Interviewer: How does a binder grip a patch where greasy side chains sit among charged ones and exposed backbone? That is the problem posed by this site on the quinol monooxygenase YgiN, from Pseudomonadota.

The target sequence is: MDQEVKLVVLIDVQAGKAEQQIRLFNNLKPLVLEEEGCFEYELHRVTDNEDQLVLTERWSSEAAWKAHHETPHMKEASKLTPSFRAGPTKVLRLDLV

The starting nanobody is: EVQLVESGGGLVQPGGSLRLSCAASGFDFKFYGMSWVRQAPGKGLEWIGVIRVVGTTYYNPSLKSLVTISRDNSKNTLYLQMNSLRAEDTATYYCARHRRGSRSPSVGALDIWGQGTTVTVSS

Computed backbone of the complex, before any changes:
């Protein structure tokens, strides 16, 4: 049974490099929103931490979410992120209570 | 409230040109694909074409040479340019927004519709 995938991605950037994550996101959003099954793709800054960002995502299915990572634009993005991220992202998959 | 309002319809002679506008409000227009659809009197809906978020257009092959879709994201406005109009192009023309989650270039992918603007091609 295909169920929606709801998730947040916790992104820590190197000190002072949030702008680089934001620029990458702004370039990705138009492409990601046109992927099959993408319902939401939004980046937020944490109000009290200038070096932490949170990406919220919602997908029609796990298959759609996994296909997203295989797109050319996500593969190219993964080459850029080591230059400004402070480590691996943390992905929280969510269930509605 | 999410709204789409078409304008620019009217009477035009065969061979003429017409530009329709669609004003969008209540949503972040620049992040949605947008389509034009028409309905001739007594006929079903006919999808005309779509303009994607990134600006790429796709058209119904039967109409491709007659129409051009464009958008101005700074004005939240979608346009349809029609040229070399014929009597068979008489119809109500609707703009419509593509729902999230589908790349399909069809009327089934459209979630918000305008009220339509009528184009009559007559000598």
């Amino acid at each position: 049974m295909d169920q929606e995938v709801k998730l947040v991605v916790l992104i820590d950037v190197q000190a002072g490099k949030a702008e680089q994550q934001i620029r990458l996101f702004n370039n990705l959003k138009p492409l990601v929103l046109e992927e099959e099954g993408c319902f939401e793709y939004e980046l937020h800054r944490v109000t009290d931490n200038e070096d932490q960002l949170v990406l919220t995502e919602r997908w029609s299915s796990e298959a759609a979410w996994k296909a997203h990572h295989e797109t050319p634009h996500m593969k190219e993005a993964s080459k850029l992120t080591p230059s400004f991220r402070a480590g691996p992202t943390k992905v929280l998959r969510l269930d509605l209570v | 409230e999410v709204q789409l309002v078409e304008s620019g319809g009217g009477l035009v002679q065969p061979g003429g040109s017409l530009r329709l506008s669609c004003a969008a409000s209540g949503f972040d227009f620049k992040f949605y694909g947008m389509s034009w659809v028409r309905q001739a009197p007594g006929k079903g809906l006919e999808w005309i074409g779509v303009i994607r978020v990134v600006g790429t257009t796709y058209y119904n092959p039967s109409l491709k040479s007659l129409v051009t879709i464009s958008r101005d994201n700074s004005k939240n406005t979608l346009y349809l340019q029609m040229n070399s109009l014929r009597a068979e192009d008489t119809a109500t023309y609707y703009c419509a927004r593509h729902r999230r989650g589908s790349r399909s270039p069809s009327v089934g992918a459209l979630d918000i519709w305008g009220q339509g603007t009528t184009v009559t091609v007559s000598s």

Designer: It has to cover the nonpolar surface while leaving polar groups with partners or water. All structures and binding effects here come from computation, not measurement. Numbering is sequential along each chain, without an antibody scheme, and each mutant is compared with the parent sequence, the best design so far.

Interviewer: What does the binder replacement V53->N do?

Designer: V53, in CDR2, rests against target P30 and E34, with a backbone hydrogen bond to E34. The modelled interaction gets far weaker. No reliable pose emerges, perhaps because a polar amide is costly to bury against proline.

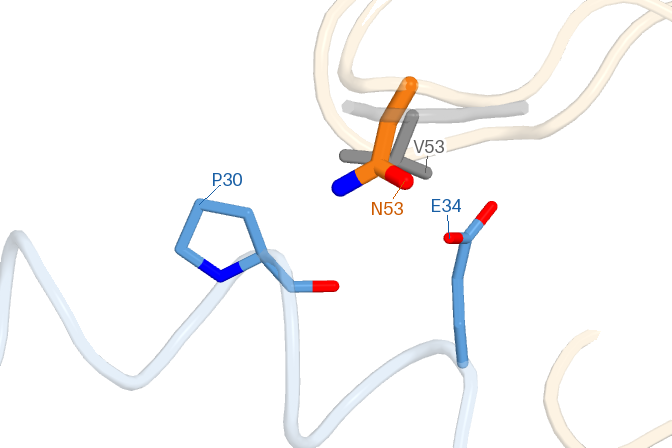
V53->N is overlaid on the parent pose near target P30 and E34, with the old side chain gray, the new one orange and target residues blue. These views use one predicted model apiece and draw its polar contacts as dashes; some don't hold up in repeat predictions, and the text doesn't count them.

Interviewer: And R100->L, in CDR3?

Designer: R100 lies against target L33 and F39. This mutant is much less likely to bind, by the model, and has no dependable placement. Hydrophobicity alone apparently cannot replace arginine here.

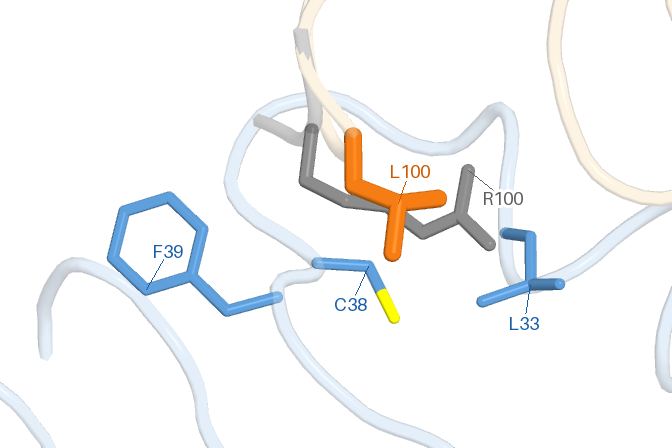
R100->L is overlaid on the parent pose beside target L33, C38 and F39.

Interviewer: What about S102->V/V107->I?

Designer: In CDR3, S102 grazes target E36, while V107 has no lasting contact. The pair is superior by the score and joins the parent sequence. V102 still only grazes E36, I107 stays free of the target, and binder R103 loses its packing against target E34 and E35. These contacts don't explain the gain, and neither replacement can be credited alone.

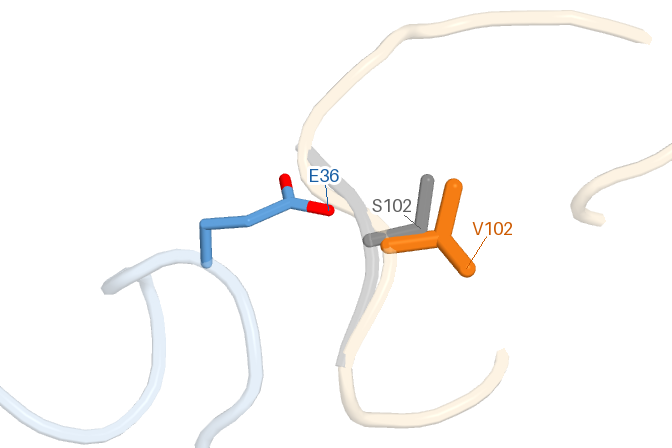
S102->V is shown beside target E36.

Interviewer: How does V53->K fare?

Designer: It replaces the valine touching target P30 and E34, and the mutant is far inferior by the score. The model cannot place it with confidence. As with asparagine, a polar group seems unwelcome here.

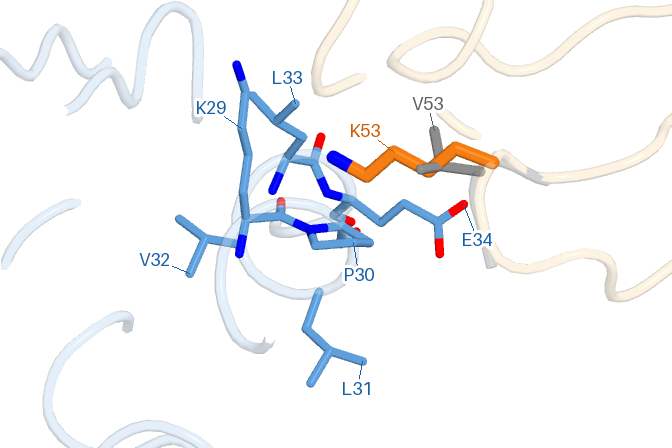
V53->K is overlaid on the parent pose along target K29 through E34.

Interviewer: What happens with G33->I, in CDR1?

Designer: Binder G33 has no persistent target contact. With isoleucine, the modelled interaction gets weaker. I33 does reach target E34, but it may crowd that carboxylate without offering a polar partner, or strain the loop.

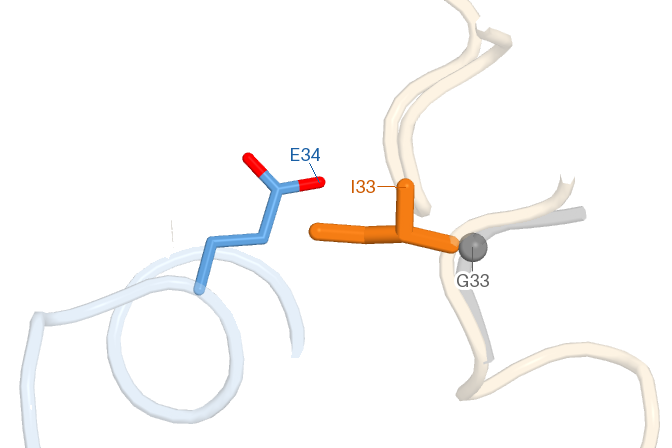
G33->I is shown next to target E34.

Interviewer: And R100->F?

Designer: A ring replaces the arginine lying on target L33 and F39, and binding becomes much less likely, by the model. No convincing pose remains. Taken with leucine, this suggests that arginine's reach or charged tip matters.

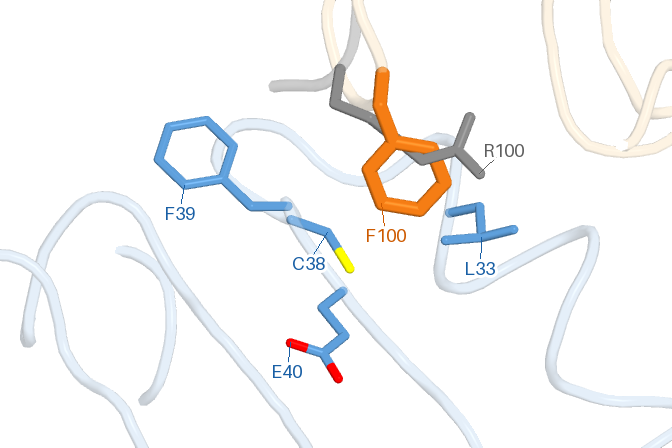
R100->F is overlaid on the parent pose near target L33, C38, F39 and E40.

Interviewer: What about F31->V/V53->N?

Designer: F31, in CDR1, covers target K29 and L33, and V53 meets P30 and E34. The modelled interaction gets much weaker, with no settled pose. V53->N already does comparable harm alone, so the effect of shrinking F31 is unclear.

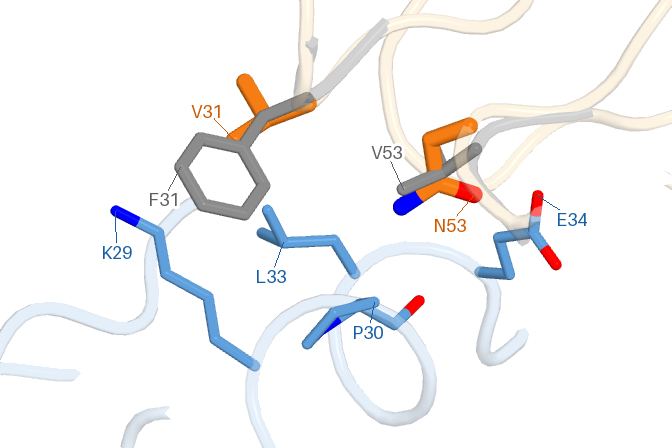
F31->V/V53->N is overlaid on the parent pose by target K29, P30, L33 and E34.

Interviewer: What does Y58->E do?

Designer: Y58 sits in CDR2 without any regular target contact. The mutant is more likely to bind, by the model, so E58 is carried forward. It makes no regular contact either, leaving the gain unexplained by the interface.

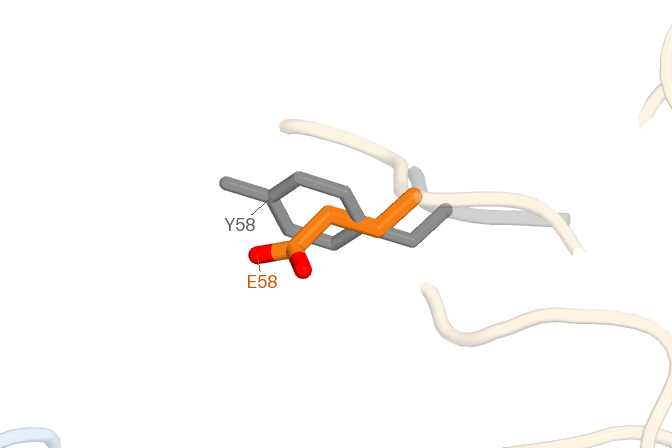
Y58->E is shown with no target residue close enough to draw.

Interviewer: And S104->R, in CDR3?

Designer: S104 brushes target E36. The modelled interaction is essentially unchanged, and serine stays. R104 finds no stable partner, so a positive charge near an acidic patch need not yield a salt bridge.

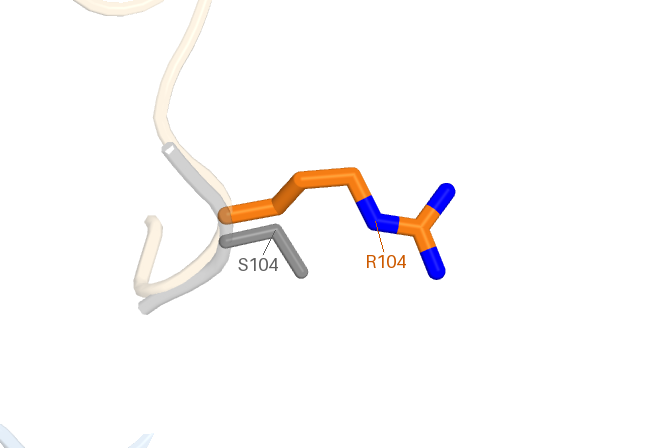
S104->R is shown with no target residue within drawing range.

Interviewer: How about G101->Y?

Designer: G101, in CDR3, forms backbone-to-backbone hydrogen bonds with target G37 and C38. Tyrosine is far inferior by the score and leaves no trustworthy pose. Such a close approach probably depends on glycine's small size or unusual backbone freedom.

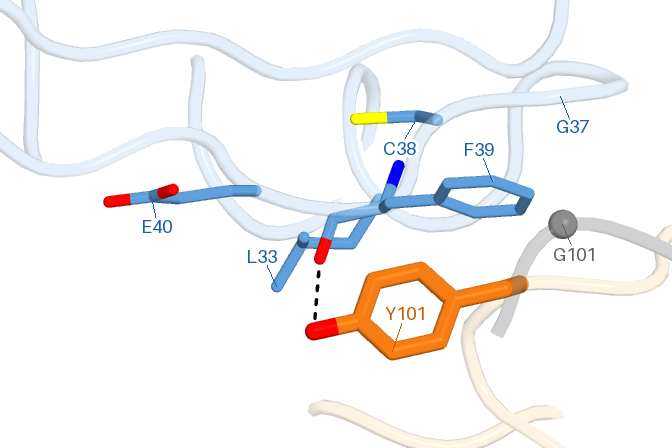
G101->Y is shown with target L33 and G37 through E40.

Interviewer: What comes of D28->I/R100->F?

Designer: D28, in CDR1, has no sustained contact, whereas R100 touches target L33 and F39. The mutant is far less likely to bind, by the model, and its placement is uncertain. R100->F could account for that alone, so we learn little about position 28.

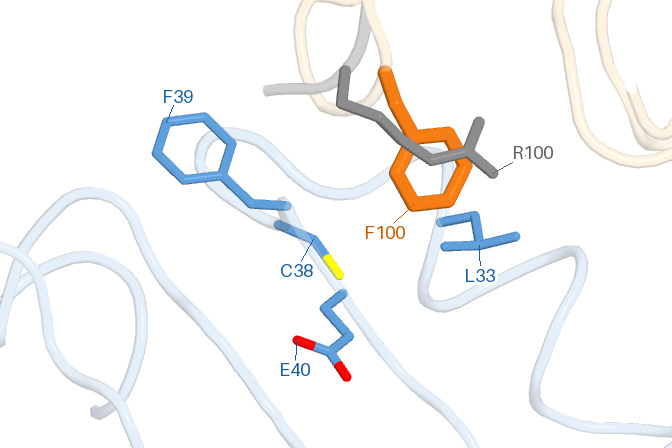
R100->F is overlaid on the parent pose with target L33, C38, F39 and E40.

Interviewer: And V53->I?

Designer: Valine contacts target P30 and E34. With isoleucine, the modelled interaction gets stronger, and I53 enters the parent sequence. It keeps those contacts and the backbone hydrogen bond to E34 while also reaching target L33. Its extra carbon plausibly fills nonpolar space, without the polarity of asparagine or lysine.

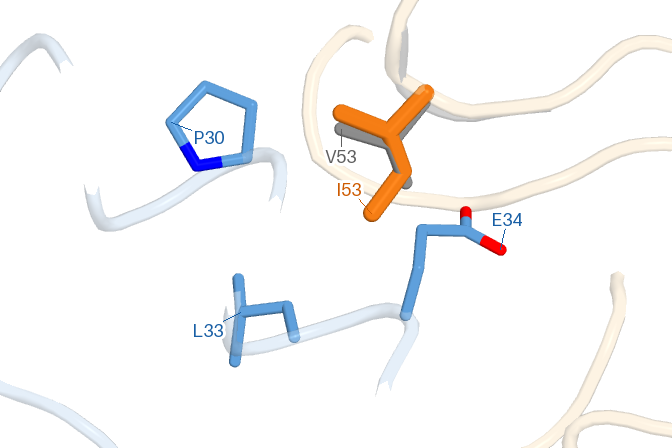
V53->I is shown against target P30, L33 and E34.

Interviewer: What does R100->G do?

Designer: It removes the side chain resting on target L33 and F39. The result is far inferior by the score, with no clear pose. Lost packing and a floppier loop may both contribute, and like leucine and phenylalanine, glycine lacks arginine's reach and charge.

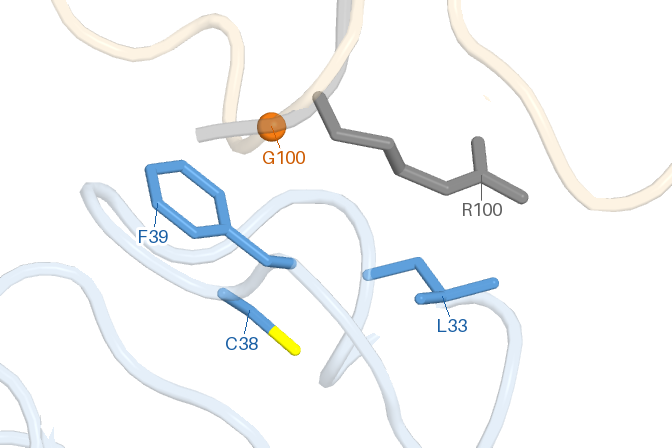
R100->G is shown near target L33, C38 and F39.

Interviewer: What about I53->V/R103->K?

Designer: I53 touches target P30, L33 and E34. In the current parent sequence, R103 of CDR3 makes a salt bridge with target E34 and a backbone hydrogen bond to E36. The modelled interaction gets weaker. The backbone bonds survive, but V53 loses L33 and K103 lacks the salt bridge. Returning to valine probably costs something, so lysine's share is uncertain.

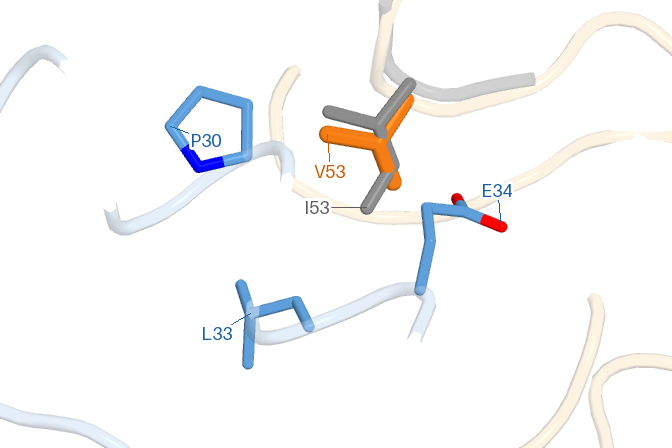
I53->V is shown with target P30, L33 and E34.

Interviewer: And V54->Y, in CDR2?

Designer: V54 nestles against target P30 and L31. The tyrosine mutant is much less likely to bind, by the model. Y54 keeps L31 but trades P30 for E34, suggesting that the ring is too large to sit where valine does.

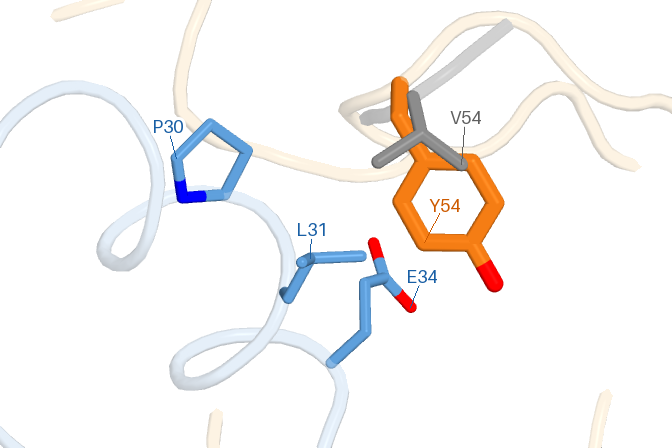
V54->Y is shown beside target P30, L31 and E34.

Interviewer: How does F31->D/I53->H fare?

Designer: Between them, F31 and I53 cover target K29, P30, L33 and E34. The modelled interaction gets far weaker, and no credible pose is found. Both replacements bring polarity to a largely nonpolar contact, a plausible cause, though their effects can't be separated.

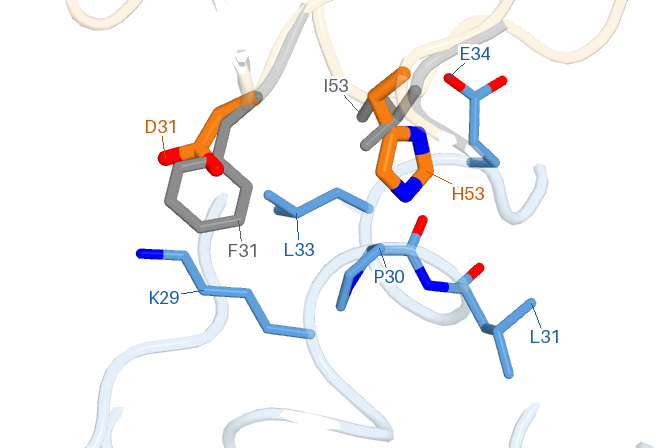
F31->D/I53->H is overlaid on the parent pose near target K29, P30, L31, L33 and E34.

Interviewer: What about V54->N?

Designer: This swaps the valine on target P30 and L31 for a small amide, and the mutant is inferior by the score. N54 holds no consistent contact. Together with tyrosine, it suggests that this position suits something both compact and nonpolar.

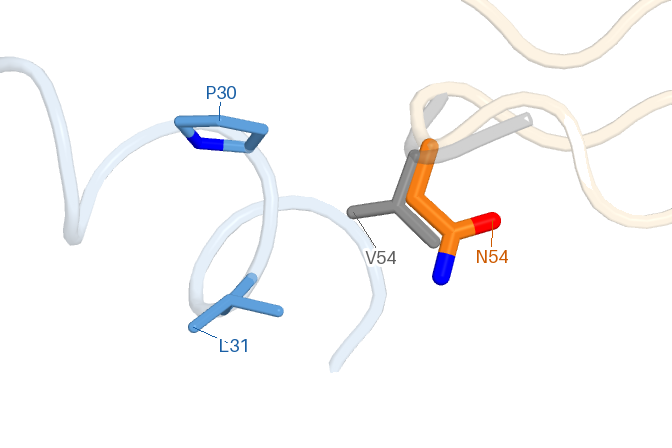
V54->N is shown near target P30 and L31.

Interviewer: And F31->W/R103->N?

Designer: F31 lies over target K29 and L33, while R103 engages target E34 and E36. Binding is less likely, by the model. W31 adds target P30 to its contacts, and N103 keeps the backbone bond to E36 but loses the salt bridge. That loss may outweigh the added packing, although neither replacement is isolated.

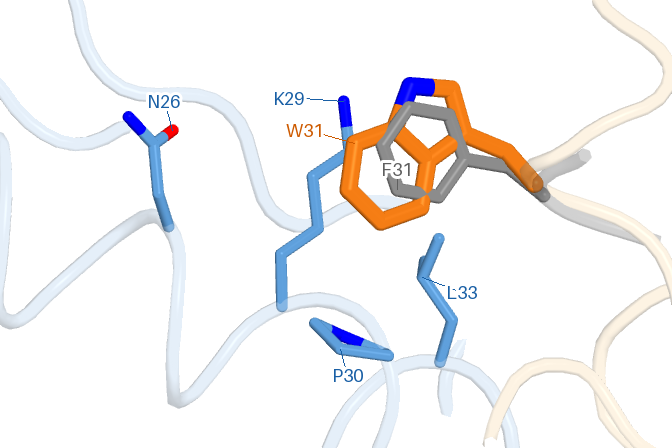
F31->W is shown with target N26, K29, P30 and L33.

Interviewer: Which design comes out best overall?

Designer: The one carrying V53->I/Y58->E/S102->V/V107->I. It is far superior to the start by the score, and its interface is predicted with confidence.

Its sequence is: EVQLVESGGGLVQPGGSLRLSCAASGFDFKFYGMSWVRQAPGKGLEWIGVIRIVGTTEYNPSLKSLVTISRDNSKNTLYLQMNSLRAEDTATYYCARHRRGVRSPSIGALDIWGQGTTVTVSS

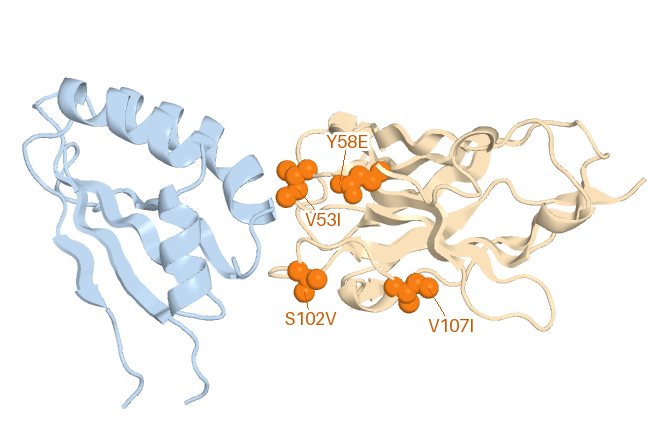
The whole final complex is shown with the target pale blue, the binder pale orange and the side chains that differ from the start as orange spheres.

Interviewer: So what does this target want from a binder?

Designer: The predictions favor nonpolar cover for the target helix from K29 to E34, with isoleucine at binder position 53 and a compact valine at 54. F31 completes that cover, though it is never varied alone, and R52, never varied at all, leans on target E34.

In CDR3, they favor arginine at 100 against target L33 and F39, and glycine at 101 for backbone pairing with target G37 and C38. More tentatively, they favor arginine at 103 for its salt bridge to target E34. Binder E58 and the V102/I107 pair help for reasons the contacts don't reveal.

By the model, the things to avoid are polar side chains at 53 or 54, bulk at 33, 54 or 101, and trading R100 for a hydrophobic residue or glycine.